# A minibinder for a bacterial photo-lyase, replacement by replacement

A tryptophan, with its broad indole ring, stood out on one helix of the target, deoxyribodipyrimidine photo-lyase from Pseudomonadota. The binder was a 66-residue miniprotein. All structures and binding effects described here were computed, and none was measured in a laboratory.

Target sequence: MKPLQLVWFKRDLRVYDHGALAEAARRGPVLPLYIAEPEYWSQPDASGRHWAFIAECLGELRTDLAALGQPLVIRVGEAVPVLGELLNRLPIQAVWSHEETGNGWTYARDIAVGDLLRTRGIPLH

Starting binder: PSFNEIFASVFKKYDESVKKVKNGEITEEEFVEENVKLFAEHSDIFEVDKPEKYFKKSYKRYKKSR

A model of the two together, with the target as the first chain:
């Protein structure tokens, strides 16, 4: 059994294209992941928060992934603990993510995720 | 109800409970119990690791934000 390719879908789902997903799928079975981060939405400068809009985007993504046989996993929590737990439980070979426009909170979060992955020896694409 | 309706409804209710924390209208025990129940009702969509611990941490964070 091949190790998993974790494809991390971040907050701005509109900018994802199929290229990273297709490349991850060529390397092994894919674990598509969305992390709902309620702390992000409590930040003062998160003015674009629209749960109805996010739900619509996730619904479309979930449908697309189901058609590929790759059901979307949705977790609620902070990104570092969620990813750390998945890395402990599953044979994840690499994490794939798309760069997105964010704020200071998302920037700090992305640095912390990078540090986690580097410490665990997991490449981030 | 559809996935979209459930997702949006759950996070709208969560946001309302966060407003209660910020306004001093809810205790830690009430906030934790309400949200553990809310997300457990939709466990086919959402997975929350150690939900009591997570929502206790969230309460303390939101109480401090004002």
């Amino acid at each position: 059994m091949k190790p998993l390719q974790l494809v991390w879908f971040k907050r701005d789902l509109r900018v994802y294209d199929h290229g990273a997903l297709a490349e991850a799928a060529r390397r092994g079975p894919v674990l598509p992941l969305y992390i709902a981060e309620p702390e992000y939405w409590s930040q003062p400068d998160a003015s674009g928060r629209h749960w109805a809009f996010i739900a619509e985007c996730l619904g479309e993504l979930r449908t697309d992934l189901a058609a590929l046989g790759q059901p979307l996993v949705i977790r609620v929590g902070e990104a570092v603990p969620v990813l750390g737990e998945l890395l402990n439980r599953l044979p994840i070979q690499a994490v794939w993510s798309h760069e997105e426009t964010g704020n200071g909170w998302t920037y700090a979060r992305d640095i912390a995720v990078g540090d986690l992955l580097r410490t665990r020896g997991i490449p981030l694409h | 109800p559809s996935f979209n309706e459930i997702f949006a409804s759950v996070f709208k209710k969560y946001d309302e409970s966060v407003k209660k924390v910020k306004n001093g209208e809810i205790t830690e025990e009430e906030f934790v119990e309400e949200n553990v129940k809310l997300f457990a009702e939709h466990s086919d969509i959402f997975e929350v690791d150690k939900p009591e611990k997570y929502f206790k941490k969230s309460y303390k964070r939101y109480k401090k934000s004002r």

The starting binder had no reliably predicted position on the target. Each candidate was made from the best design so far, the parent sequence, and judged against it. Replacements always refer to the binder.

## I to E at position 45

Carrying I to E at position 45, the complex was predicted to be more stable than with the parent sequence. The binder now had a defined pose, but E45, in its second helix, only grazed target I74, too little to explain the gain. The replacement was kept.

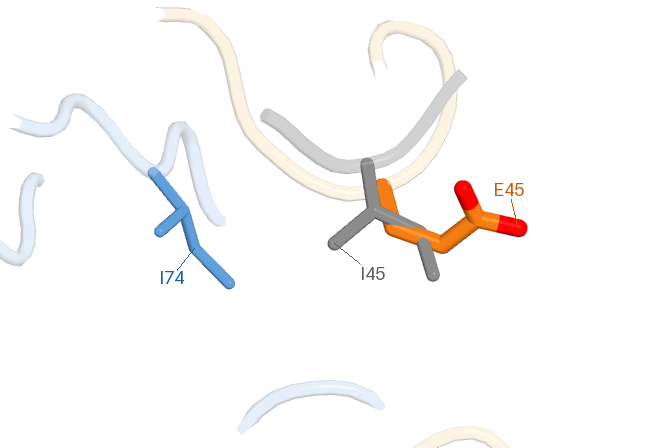
I to E at position 45 near target I74, with the old side chain gray, the new one orange and target residues blue. Each close-up shows one of several predicted models, with close polar atoms joined by dashes; the text goes by what most predictions agree on, which may be fewer bonds.

## F to K at position 7

The predicted effect of F to K at position 7 was a large reduction in binding. In the binder's first helix, F7 had rested against target W51, I54, A55 and L58. A charged lysine probably suited this hydrophobic patch poorly, and the pose became uncertain. The parent sequence stayed.

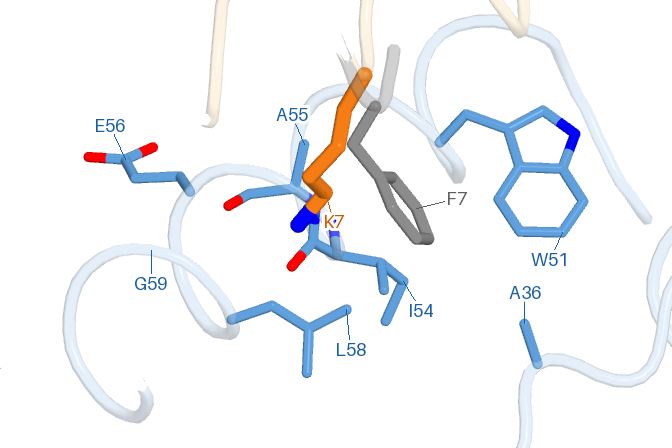
F to K at position 7, laid onto the earlier pose, with target W51, I54, A55 and L58.

## F to L at position 3 and R to Y at position 61

Introducing F to L at position 3 and R to Y at position 61 sharply lowered predicted affinity. Binder F3 had packed against target L58, G59, R62 and I74, while binder R61, in the third helix, had formed salt bridges with target E39 and E78. No reliable pose remained, and either replacement could have been responsible. Both were dropped.

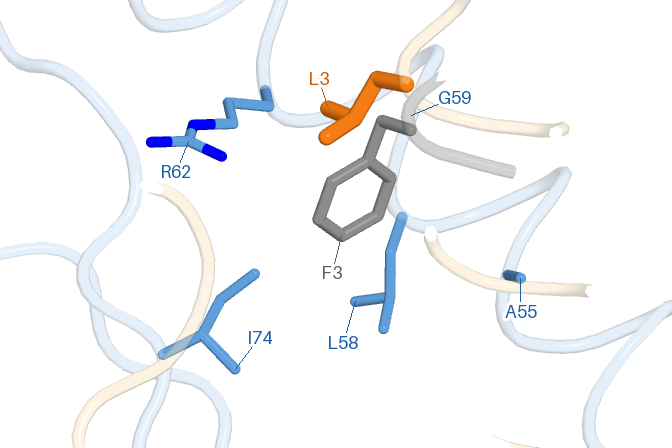
F to L at position 3, with target L58, G59, R62 and I74.

## V to Q at position 48

With V to Q at position 48, the binder was expected to bind far less readily. V48, in a binder loop, had lain against target V76. A longer, polar side chain presumably fitted that nonpolar contact badly. The candidate had no dependable pose and was discarded.

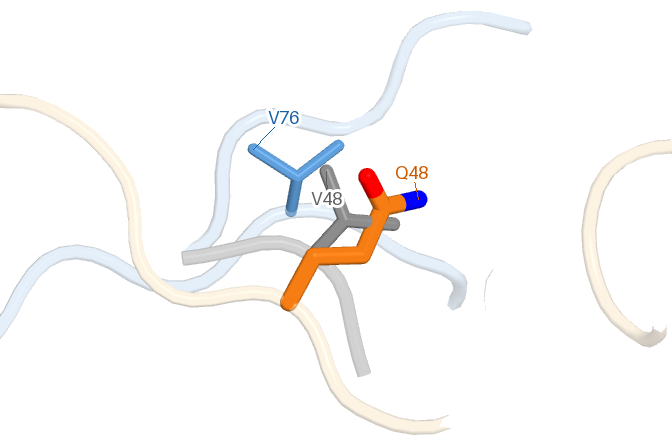
V to Q at position 48, with target V76.

## D to I at position 44

Carrying D to I at position 44, the modelled complex appeared less stable. D44, in the binder's second helix, had made no lasting target contact, so the contacts did not explain why the pose became uncertain. Aspartate was retained.

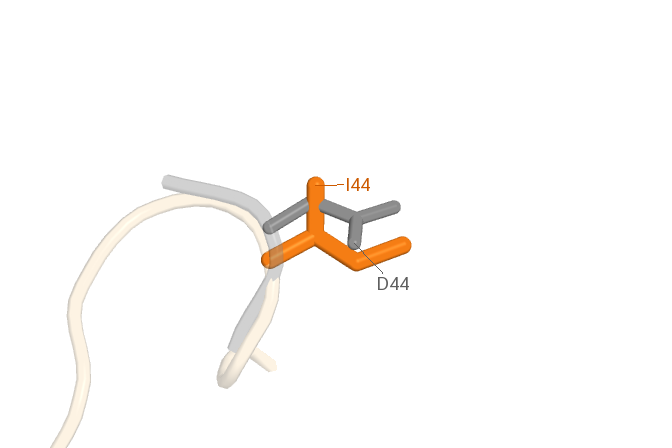
D to I at position 44, with no target residue close enough to draw.

## D to H at position 49

The computed effect of D to H at position 49 was an improvement in binding. In the binder loop, D49 had placed its negative charge close to target E85. H49 packed against target P81, V82 and E85, and its backbone hydrogen-bonded to that of target V76. Relief of repulsion and better packing probably both helped. This became the parent sequence.

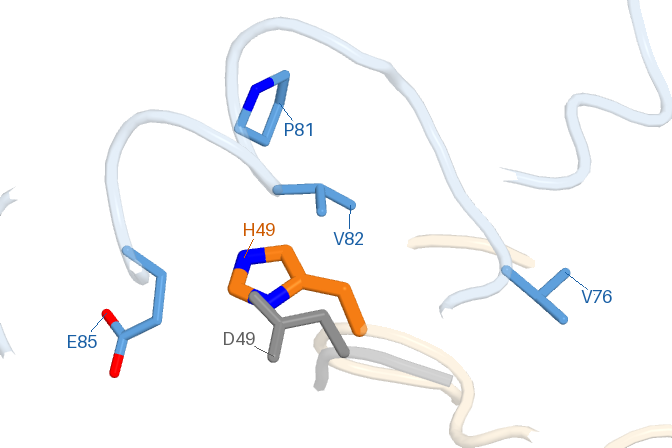
D to H at position 49, with target V76, P81, V82 and E85.

## F to V at position 3

Introducing F to V at position 3 greatly lowered predicted affinity. Valine was presumably too short to cover target L58, G59, R62 and I74 as the ring had, and the binder could no longer be placed reliably. Hydrophobicity alone did not seem sufficient here, and F3 stayed.

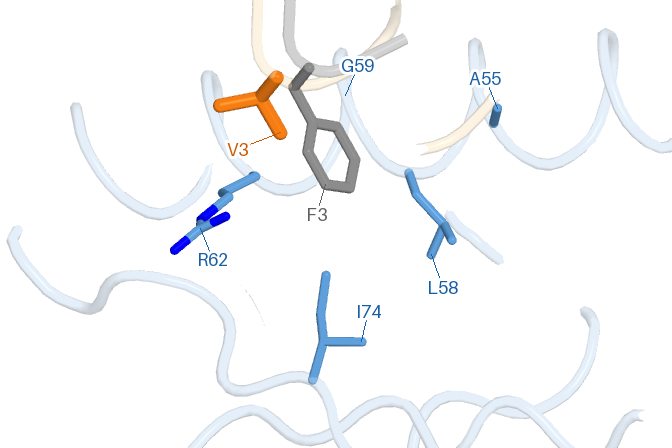
F to V at position 3, with target L58, G59, R62 and I74.

## E to T at position 47

With E to T at position 47, the binder was predicted to bind about as before. This loop residue lost its salt bridge to target R75 but still packed against it and kept its backbone hydrogen bonds to target I74 and V76. Binder H49 also gained a hydrogen bond to target E85. The salt bridge appeared dispensable, but the parent sequence was left unchanged.

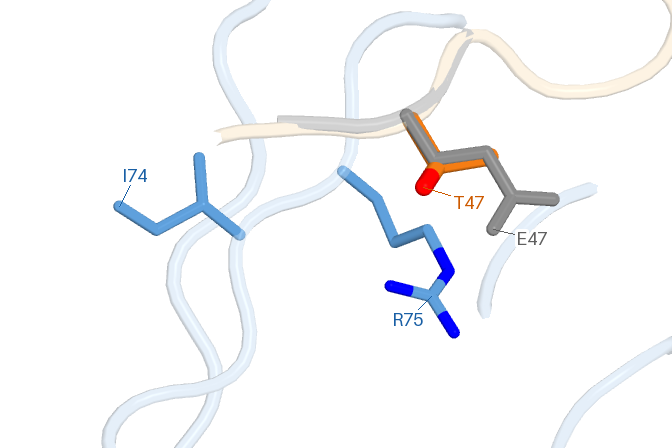
E to T at position 47, with target I74 and R75.

## E to Y at position 47

Carrying E to Y at position 47, the complex was computed to be less stable. Like threonine, tyrosine kept the backbone bonds and the packing on target R75 while losing the salt bridge. The contacts therefore did not explain the difference, though the bulky ring may have been harder to accommodate. It was not kept.

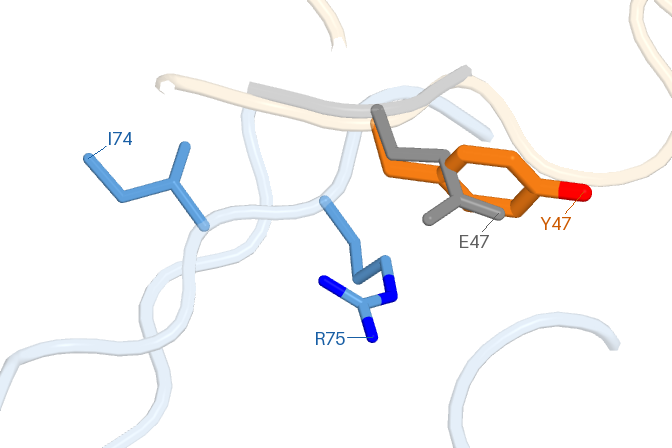
E to Y at position 47, with target I74 and R75.

## R to Q at position 61

The predicted effect of R to Q at position 61 was roughly neutral. Salt bridges to target E39 and E78 gave way to glancing contacts. Such pairs may contribute little when water competes for the charges. The parent sequence kept R61.

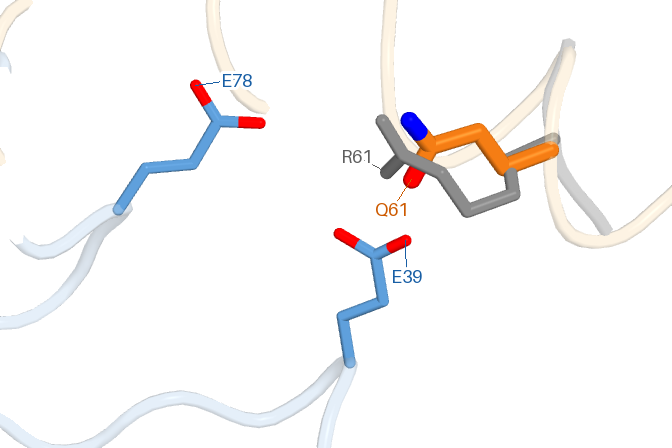
R to Q at position 61, with target E39 and E78.

## N to D at position 4 and F to Y at position 46

Introducing N to D at position 4 and F to Y at position 46 lowered predicted affinity severely. Binder N4 had brushed target A55, E56 and G59, and binder F46, in the loop, had packed against target I74 and V76. An acid near E56 or a hydroxyl on that nonpolar surface could have cost the candidate its defined pose. Neither replacement was kept.

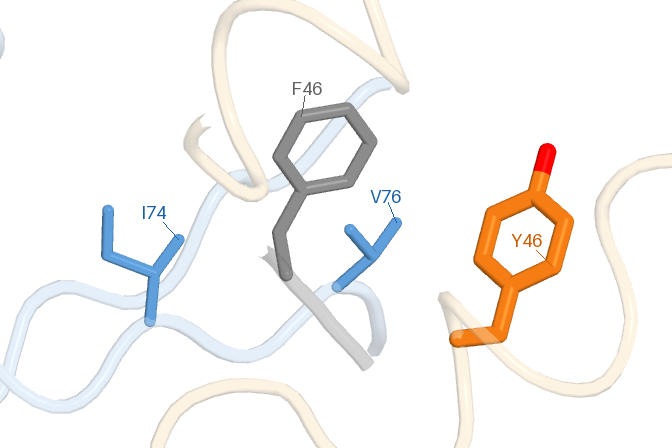
F to Y at position 46, laid onto the earlier pose, with target I74 and V76.

## V to K at position 36

With V to K at position 36, the binder was expected to bind more readily. Neither residue, in the binder's second helix, made steady contact with the target, so any explanation was indirect. Lysine may have favored the helix or complemented the target's acidic residues from a distance. It joined the parent sequence.

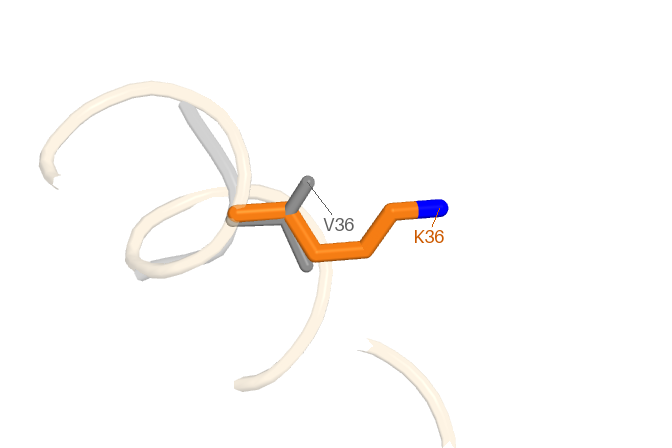
V to K at position 36, with no target residue close enough to draw.

## N to E at position 4

Carrying N to E at position 4, the modelled complex appeared far less stable. Binder N4 had packed against target A55, and with glutamate the pose became unreliable. Repulsion from target E56 was a possible but unconfirmed cause. The candidate was set aside.

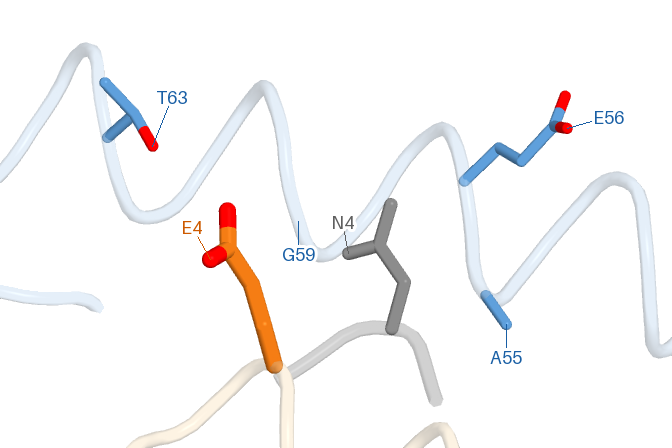
N to E at position 4, with target A55, E56 and G59.

## E to L at position 45 and E to T at position 47

The predicted effect of E to L at position 45 with E to T at position 47 was improved binding. Binder L45 lightly touched target R62 as well as I74, while T47 kept the backbone bonds and gave up the salt bridge to target R75. Threonine alone had been neutral in an earlier parent sequence, which hinted at a role for leucine without isolating it. Both were carried forward.

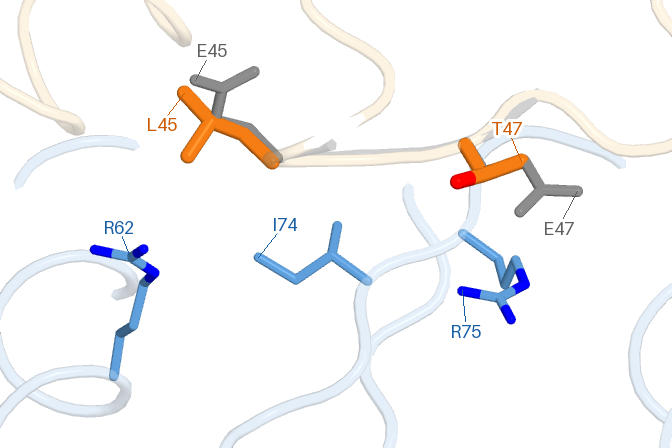
E to L at position 45 and E to T at position 47, with target R62, I74 and R75.

## F to D at position 11, K to Q at 12, L to D at 45 and R to K at 61

Introducing F to D at position 11, K to Q at 12, L to D at 45 and R to K at 61 steeply lowered predicted affinity, leaving no trustworthy pose. Binder F11 had packed against target A36, W51 and V76, making a charge there the likeliest problem, though this was not isolated. Binder K12 had lacked steady contacts, L45 had made only light ones, and R61 had paired with target E39. All four replacements were dropped.

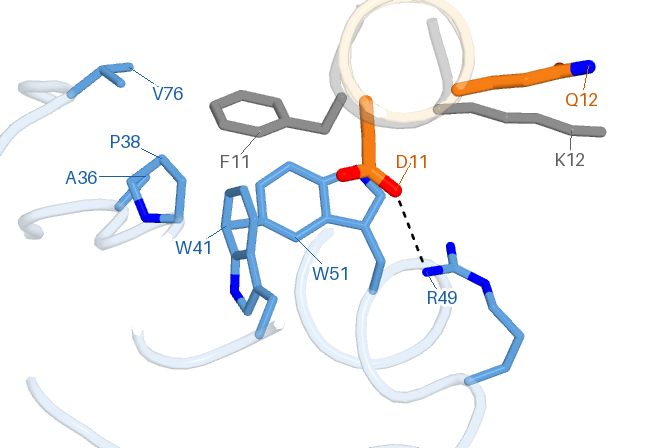
F to D at position 11 and K to Q at position 12, with target A36, P38, W51 and V76.

## V to W at position 48

With V to W at position 48, the binder was predicted to bind much less readily, and its pose became uncertain. Both glutamine and tryptophan had now fared badly here, suggesting that the space beside target V76 suited a small side chain. V48 stayed.

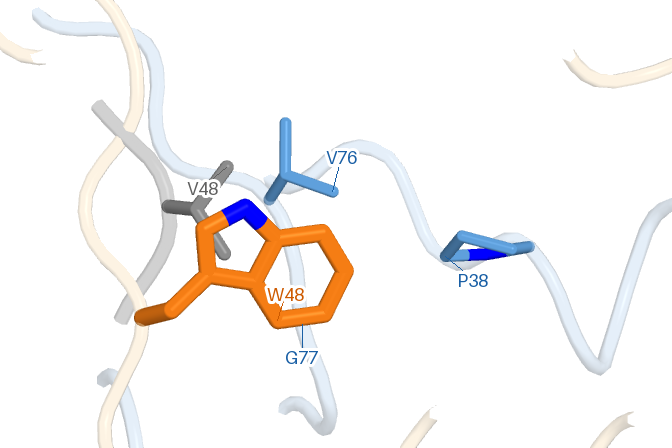
V to W at position 48, with target P38, V76 and G77.

## F to M at position 46 and Y to F at position 54

Carrying F to M at position 46 and Y to F at position 54, the modelled complex appeared about as stable as before. Binder M46 still packed against target I74 and V76, and binder F54, in the third helix, against target P38 and G77. Neither the ring at 46 nor the hydroxyl at 54 seemed essential. The parent sequence stood.

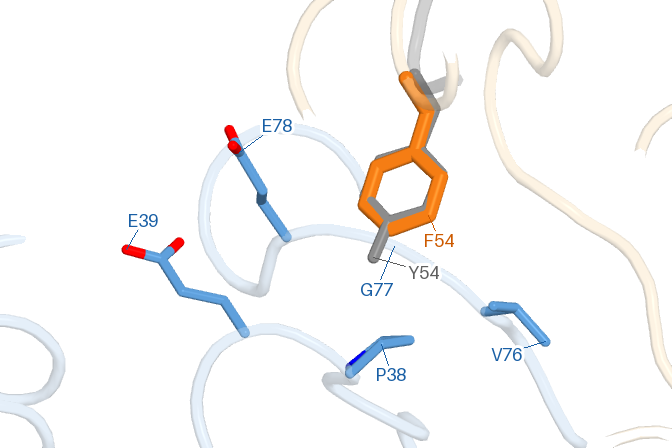
Y to F at position 54, with target P38 and G77.

## F to L at position 46 and T to E at position 47

The computed effect of F to L at position 46 with T to E at position 47 was reduced binding. Binder L46 only skimmed target I74 and V76. Binder E47 regained the salt bridge to target R75 and kept the backbone bond to V76, but lost the one to I74. A looser loop may have outweighed the restored charge pair. Both replacements were discarded.

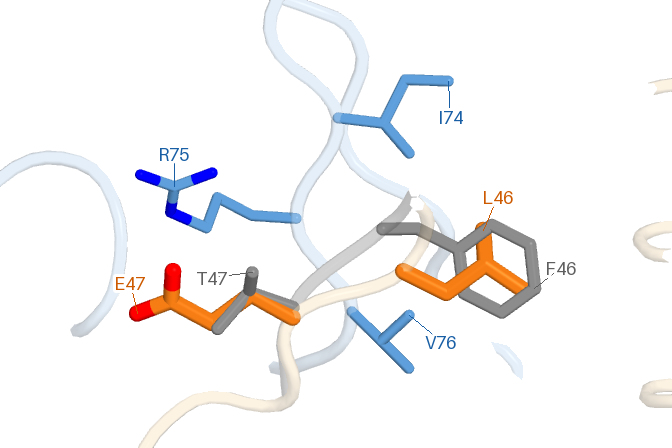
F to L at position 46 and T to E at position 47, with target I74, R75 and V76.

## N to E at position 4, K to N at 12, E to K at 41 and F to M at 46

Introducing N to E at position 4, K to N at 12, E to K at 41 and F to M at 46 raised predicted affinity. Binder E4 packed against target G59 as well as A55, N12 grazed target W51, K41 made no steady contact, and M46 preserved the packing on target I74 and V76. No single replacement could be credited. Glutamate at position 4 had been very unfavorable alone, so its effect evidently depended on the surrounding sequence. All four were kept.

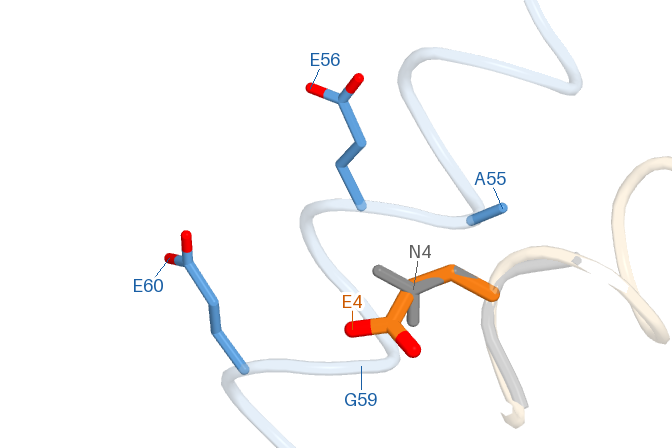
N to E at position 4, with target A55, E56, G59 and E60.

## The resulting design

That last candidate was the best overall, with a confidently modelled interface and far better predicted binding than the start. It differed from the start by E4, N12, K36, K41, L45, M46, T47 and H49.

Final binder: PSFEEIFASVFNKYDESVKKVKNGEITEEEFVEENKKLFAKHSDLMTVHKPEKYFKKSYKRYKKSR

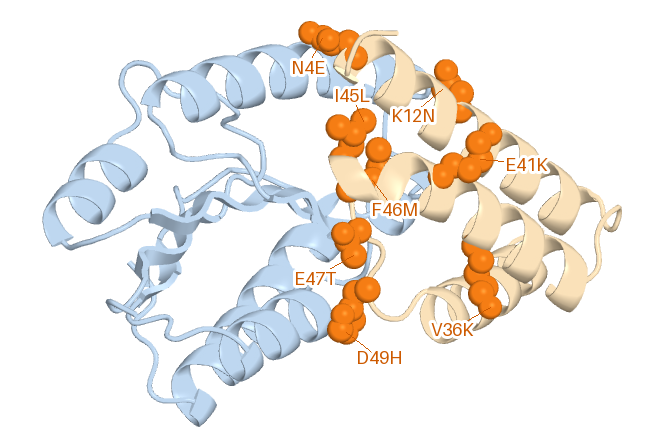
The final complex, with the target pale blue, the binder pale orange and the side chains that differ from the start as orange spheres.

## What the target wanted

The predictions favored aromatic rings at binder positions 3, 7 and 11, covering the largely hydrophobic surface around target W51, L58, I74 and V76. Binder D15 added a hydrogen bond to target W51.

They also favored a binder loop with backbone hydrogen bonds to the target strand at I74 and V76. That loop did best with phenylalanine or methionine at 46, threonine or glutamate at 47, a small valine at 48, and histidine at 49 beside target E85. Further along, an aromatic ring at binder position 54 covered target P38 and G77. Salt bridges from binder positions 47 and 61 seemed optional, while lysine at 36 helped without steady contact.

The predictions argued against a small side chain at binder position 3, a charge at 7 and probably 11, tyrosine at 47, larger residues at 48, an acid at 49, and isoleucine in place of D44.